Side-chain changes in a minibinder against a Solanum RNase H domain

The site on this RNase H type-1 domain-containing protein from Solanum posed a mixed chemical problem. A helix and nearby strands presented aliphatic and aromatic side chains interspersed with charges and polar backbone groups, so a binder had to cover a greasy surface while providing partners for the polar atoms around it. All structures and binding outcomes described here were predictions from modelled interfaces, not measurements.

Target sequence: MVDGCQHEIKIISLSWDRPHNSIYKLNTDGNALSNPGKIGGGGILRNDQGKMIHAFSIPLGTGTNNQADVQATFKGIHWCVQHGYRRIHLEIDSELLVKWLNASSKPPWKITHYIKELQTITSQLEFFQCNHTFRENNGTADLLSKWSHRFDTTQHFYTAISFRGW

Starting binder sequence: MDEVVRRLRERGIRATRTRDGDFYLAELRDPATGEVVGRYLFPADQPGLSVEEQVERQERLVRRRERRLAREAAR

A model of the two together, with the target as the first chain:
């Protein structure tokens, strides 16, 4: 993490000791080439000091732009649960998805099962909060969602030591 | 044009800076086919590194991946 430091590289096992009180920030975004059409997603998880832990870019098949947003978010939260990140602040630039997740409005029937799955997986978290963010603050997730259209498989990104995945 | 993006492009590495300015996304291409074979995401804010050092670091990562892919293909 700190370049030029004398400390050993092995310390990069980053979640080893402090996650009890830490809240990790997850940004996600979806992208549709047409609506409906080819869709993809992207997201990035940062620790409480703003450093990247994980990011992804994922093709999602065919759907609407709302389906892209919901599915990208599900993939991001699912990764967090699988890897022991249980205190998550989600930021997304879809006001509709925020309202659906916070139960402030009913989702359309085509989205309902995705929202239910997302609610089920977020219920496994020790802490979960979902807020709207503006597009200019979501630019990494946005780029990753657009890049998903250039390949057929999920791409994962980690710190420099774990570029090959985990 | 962003200086890191320009310098990487001069070395045959296509890169884009995210709109929030936090990261660069670089594409690794197979020189024989032109296909994108991988992508790297690296922070724009790398304390203690000049633009030149950032470029060289990314170039080394690209070369390591090329060697790894070549070993995997030979299996």
């Amino acid at each position: 993490m700190v370049d030029g430091c004398q400390h050993e590289i092995k310390i990069i096992s980053l979640s080893w000791d402090r996650p009890h009180n830490s809240i990790y920030k997850l940004n996600t975004d979806g992208n549709a080439l047409s609506n409906p059409g080819k869709i993809g997603g992207g997201g990035i998880l940062r620790n409480d000091q703003g450093k990247m832990i994980h990011a992804f870019s994922i093709p999602l098949g065919t759907g609407t732009n709302n389906q892209a947003d919901v599915q990208a978010t599900f993939k991001g939260i699912h990764w967090c649960v699988q890897h022991g990140y249980r205190r998550i602040h989600l930021e997304i630039d879809s006001e509709l998805l925020v309202k659906w997740l916070n139960a402030s409005s009913k989702p359309p029937w085509k989205i309902t099962h995705y929202i239910k799955e997302l609610q089920t997986i977020t219920s496994q978290l020790e802490f979960f909060q979902c807020n709207h963010t503006f597009r200019e603050n979501n630019g990494t997730a946005d780029l990753l969602s657009k890049w998903s259209h250039r390949f057929d498989t999920t791409q994962h990104f980690y710190t420099a030591i774990s570029f090959r995945g985990w | 044009m962003d200086e890191v993006v320009r310098r990487l492009r001069e070395r045959g590495i296509r890169a884009t800076r995210t709109r929030d300015g936090d990261f660069y996304l670089a594409e690794l291409r197979d020189p024989a086919t032109g296909e994108v074979v991988g992508r790297y995401l690296f922070p724009a804010d790398q304390p203690g590194l000049s633009v030149e050092e950032q470029v060289e670091r990314q170039e080394r990562l690209v070369r390591r991946r090329e060697r790894r892919l070549a070993r995997e293909a030979a299996r």

The 75-residue binder met the target mainly through three strands and the loop between the first two. Each design was made from, and compared with, the best one so far, called the working design.

The first change was L25M, on the binder's second strand, where leucine lay against target L143, W147 and F157. The variant was predicted to engage the target about as strongly as the starting design, which was retained. Methionine kept L143 and W147 but lost F157, as did binder R39, while binder E27 gained a hydrogen bond to W147. These small gains and losses may have cancelled.

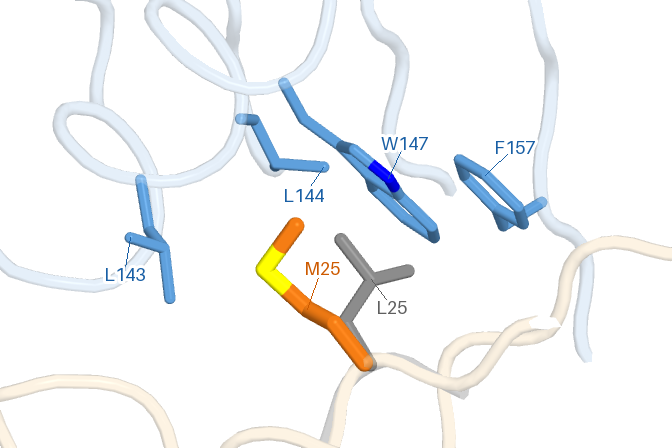
L25M beside target L143, L144, W147 and F157, with the old side chain in gray, the new one in orange and target residues in blue. The close-ups each come from a single predicted structure, whose polar contacts are dashed; only those that persist from model to model count as bonds in the text.

F23M, on the same strand, replaced a ring that rested on target I44, M52 and T140. Given this change, the model expected diminished binding. Methionine could not be placed reliably at the interface, and a flexible chain probably filled this space less well than a broad, rigid ring.

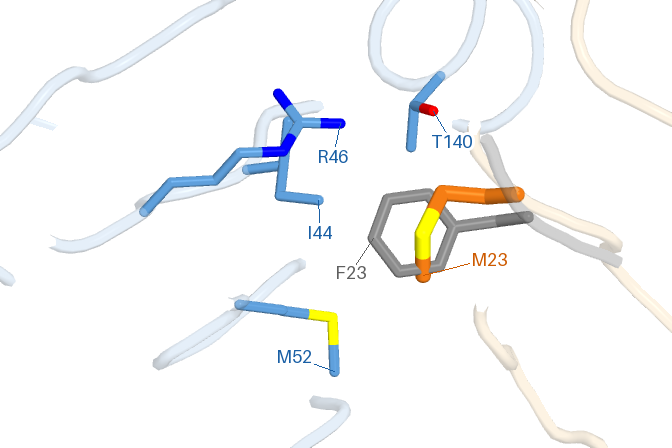
F23M with target I44, R46, M52 and T140.

E27S shortened a second-strand glutamate that lay against target W147 and formed a salt bridge with R150. It was a predicted loss for binding, and no dependable bound arrangement emerged. Serine presumably lacked both the charge and the reach to pair with the arginine.

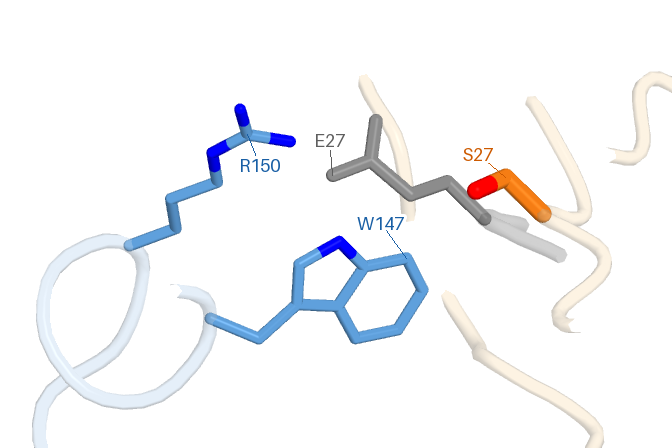
E27S with target W147 and R150.

D20E lengthened a binder loop aspartate that hydrogen-bonded to the backbone of target G139 and T140 and to the T140 side chain. The variant engaged the target less strongly in the model, and its placement was uncertain. Because the charge was preserved, the result suggested that the carboxylate had to sit at a particular distance from the loop to meet these donors.

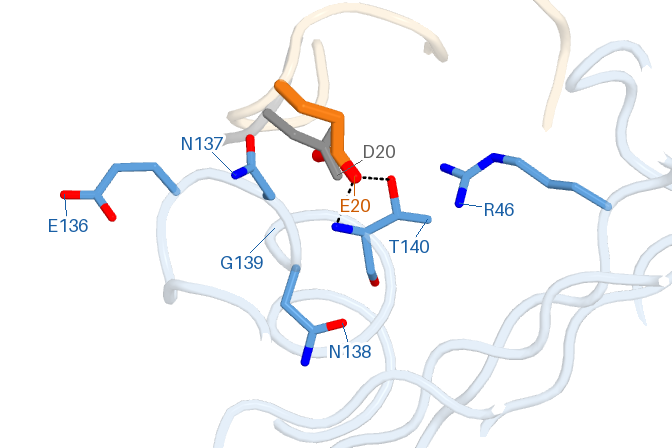
D20E with target R46 and E136 through T140.

L25V put a shorter, beta-branched residue in place of the leucine touching target L143, W147 and F157. Binding was expected to diminish, and the complex was poorly defined. Valine probably fell short of a surface that leucine and methionine could both reach.

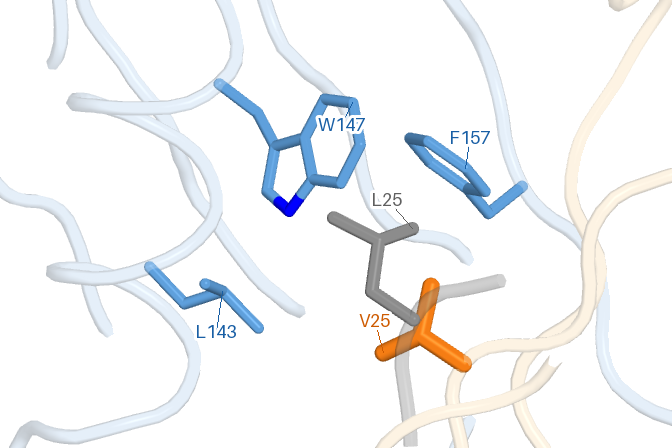
L25V with target L143, W147 and F157.

T18Y altered a binder loop threonine that sat against target T140 and L143. The prediction counted it a loss, with no trustworthy contacts for the tyrosine. A large ring may have been hard to accommodate so close to the target helix.

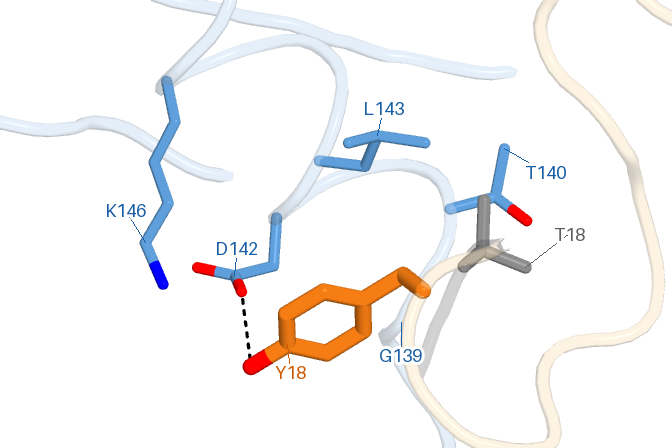
T18Y with target G139, T140, D142, L143 and K146.

D20N+L25M changed both the aspartate bonded to target G139 and T140 and the leucine on L143, W147 and F157. This variant was predicted to engage less strongly than the working design and yielded no reliable complex. As L25M alone had been neutral, suspicion fell on D20N, whose neutral amide would accept hydrogen bonds less well than a carboxylate, although D20N was not tested alone.

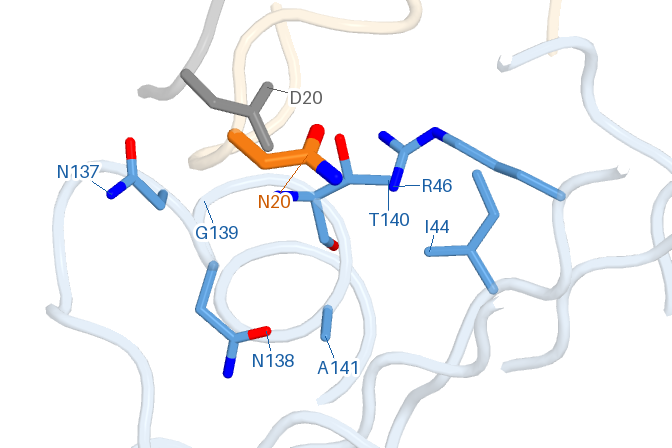
D20N superimposed on the earlier design's pose, with target I44, R46 and N137 through A141.

R14S changed a binder loop arginine that had no persistent contact with the target. The model expected improved binding, and this became the working design. Serine made no lasting contact either, so the interface did not explain the gain. Removing a positive charge might have helped against an arginine-bearing site, but that was conjecture.

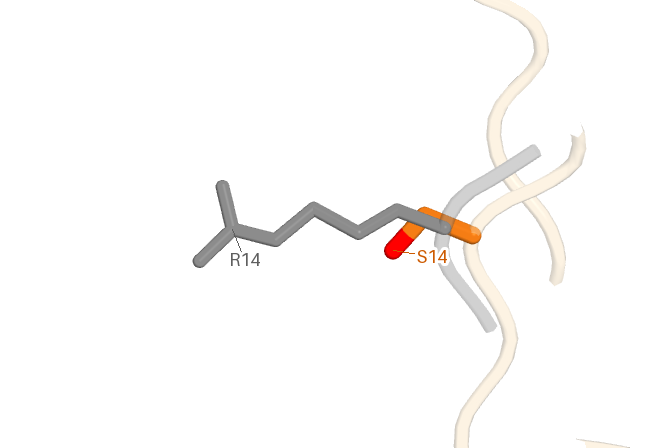
R14S, with no target residue near enough to be drawn.

R19I+D20G changed adjacent loop residues. Binder R19 had formed a salt bridge with target D142 while lying near the like charges of R135 and K146, and D20 had bonded to G139 and T140. The pair was a heavy predicted loss and left the binding mode unresolved. Both polar side chains were gone and glycine may have loosened the loop, but the effects could not be separated.

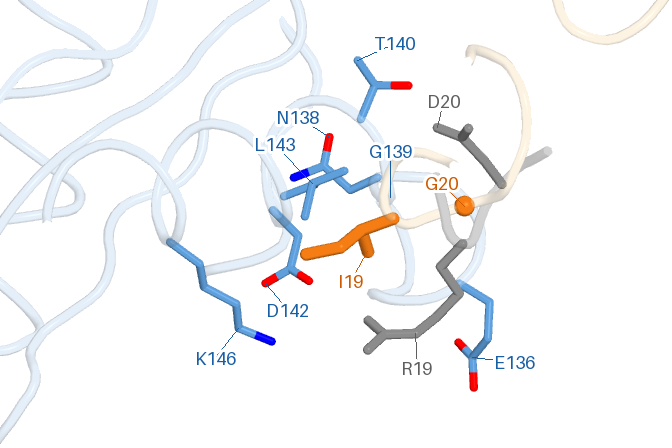
R19I+D20G superimposed on the earlier design's pose, with target E136, N138, G139, T140, D142, L143 and K146.

R65S shortened an arginine in the binder's second helix that only grazed target F163. The variant was modelled as engaging less strongly than the working design. Serine had no sustained target contact, and the binder shifted position. So marginal a lost contact did not readily account for the result.

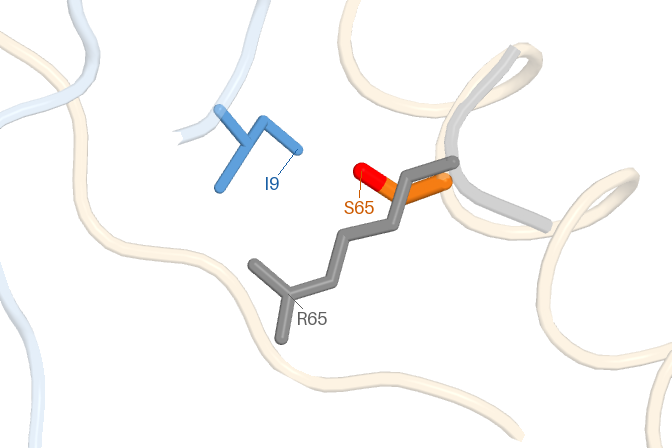
R65S with target I9, the old binder superimposed on the new pose.

R19Q+L61M changed the loop arginine paired with target D142 and a second-helix leucine that brushed A160. Given these changes, the model expected diminished binding and could place neither residue with confidence. Loss of the salt bridge was a plausible cause, shared with the earlier R19I design, but neither design isolated position 19.

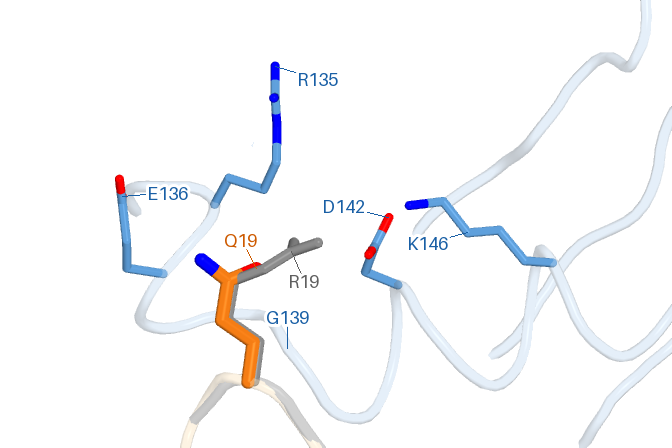
R19Q with target R135, E136, G139, D142 and K146.

Y40R+R65S changed a third-strand tyrosine in light contact with target F157 and the helix arginine at the edge of F163. The combination was a predicted win and was carried forward. R40 lightly touched F157 and A160, while S65 had no lasting contact. Elsewhere, binder D20 gained packing against target N137, and binder R39 gained a hydrogen bond to Q155. Since R65S alone had been unfavorable, the benefit appeared to require Y40R, either by itself or through the pairing, perhaps by subtly reseating the binder.

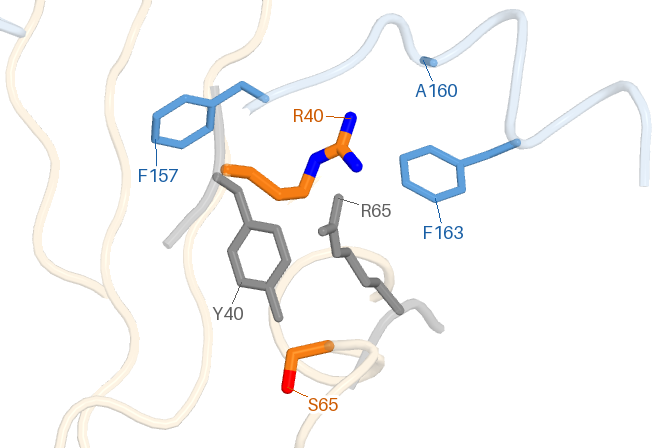
Y40R+R65S with target F157, A160 and F163.

L25W introduced a bulky indole where leucine met target L143, W147 and F157. The variant was predicted to engage far less strongly than the working design, without a credible bound structure. Together with the methionine and valine results, this suggested a space suited to a medium-sized hydrophobic chain, which tryptophan overfilled.

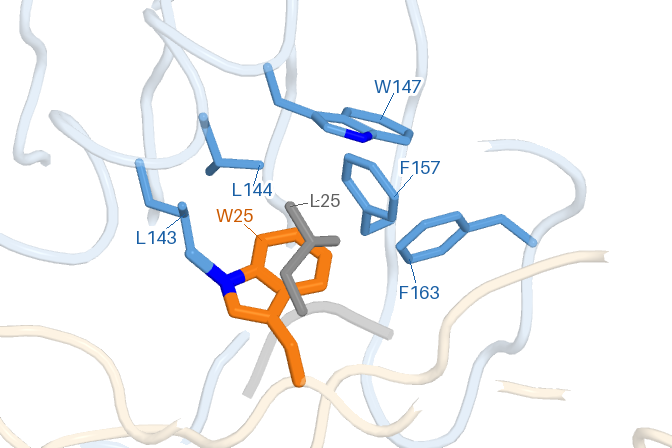
L25W with target L143, L144, W147, F157 and F163.

L41A truncated a third-strand leucine that rested on target M52 and F157. Expected binding was greatly diminished, and the binder's position became uncertain. A methyl group probably left a gap in the hydrophobic center of the interface.

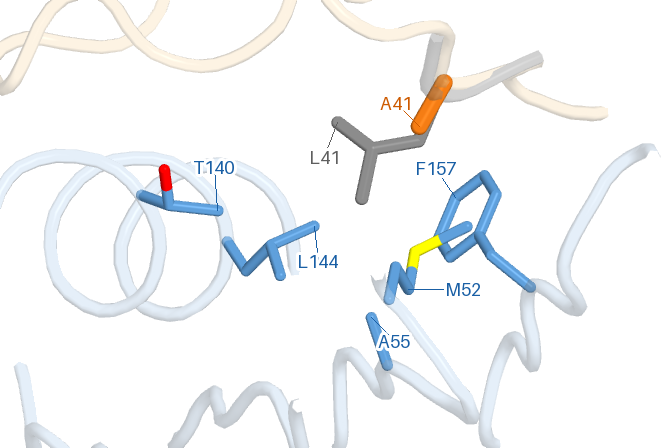
L41A superimposed on the earlier design's pose, with target M52, A55, T140, L144 and F157.

D22L replaced the binder loop aspartate that formed a salt bridge with target R46. It was a large predicted loss, with no well-defined complex. Leucine resembles aspartate in shape but has no charge, so it probably left R46 without a partner and may also have disturbed the turn.

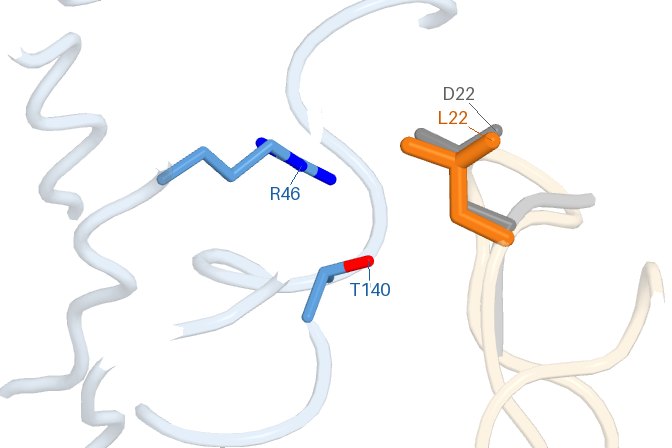
D22L superimposed on the earlier design's pose, with target R46 and T140.

R39G removed a third-strand side chain that lay on target W147 and hydrogen-bonded to Q155. The variant was predicted to engage the target far more strongly and became the working design. Glycine only skimmed W147, Q155 and F157. Binder V36 now packed against target R150, while binder E27 lost a hydrogen bond to W147. The arginine may have cost more than its contacts were worth, by crowding the aromatic surface or bringing positive charge near R150, and its removal may have let the neighboring loop settle closer.

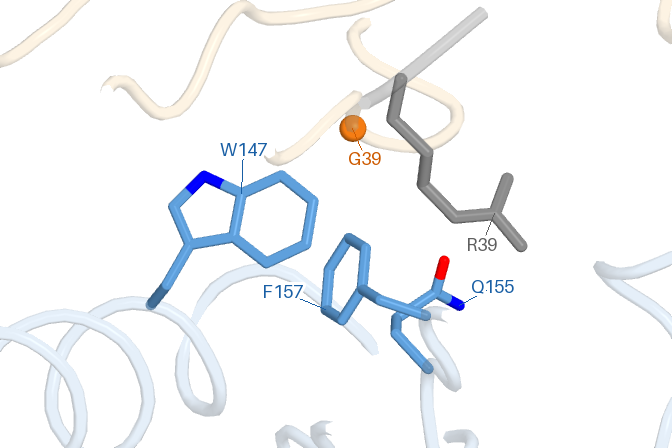
R39G with target W147, Q155 and F157.

D20F placed an aromatic ring at the aspartate that packed against target N137, G139 and T140 and hydrogen-bonded to the latter two. The model expected greatly diminished binding. Phenylalanine lay against E136 instead and made none of those bonds. Binder T18 lost its hydrogen bond to T140, and binder R19 lost its salt bridge to D142 along with its proximity to K146. New hydrogen bonds from binder D22 to T140 and E27 to W147, and packing of binder L41 on L144, evidently did not compensate. As with the other replacements at position 20, the likely problem was the absence of a short carboxylate to anchor the loop.

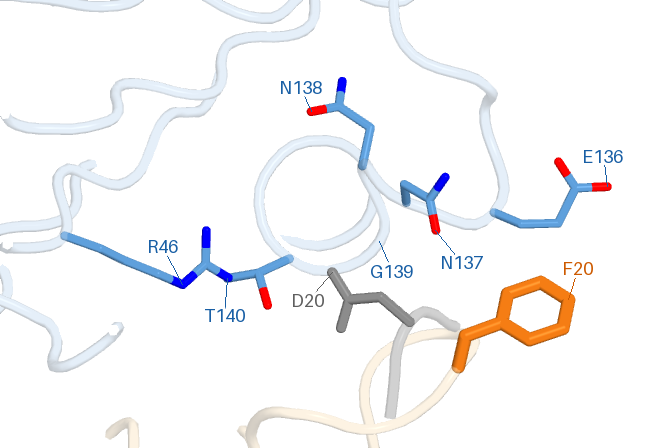
D20F with target R46 and E136 through T140.

The best design overall carried R14S+R39G+Y40R+R65S. Its predicted binding was far better than that of the start, and its interface was modelled with confidence.

Final binder sequence: MDEVVRRLRERGISATRTRDGDFYLAELRDPATGEVVGGRLFPADQPGLSVEEQVERQERLVRRSERRLAREAAR

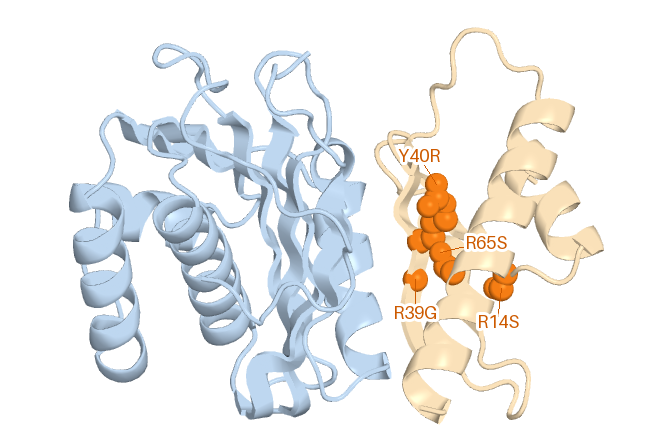
The whole final complex, with the target in pale blue, the binder in pale orange and side chains that differ from the start as orange spheres.

The predictions favored a hydrophobic center of closely fitted side chains: an aromatic ring at binder position 23 against target I44 and M52, leucine or methionine at 25 against L143 and W147, and leucine at 41 against M52 and F157. Around it they favored aspartate at 20 for target G139 and T140, aspartate at 22 for R46, glutamate at 27 for R150 and a compact threonine at 18. Arginine at 19, paired with target D142, appeared worth keeping, although it was only changed alongside other residues.

The predicted gains came from the margins, with glycine at binder position 39, serine at 14, and arginine at 40 together with serine at 65. The predictions argued against shrinking the central hydrophobic residues, adding large rings at 18, 20 or 25, neutralizing the acidic anchors or lengthening D20, and keeping a long arginine at 39 over target W147.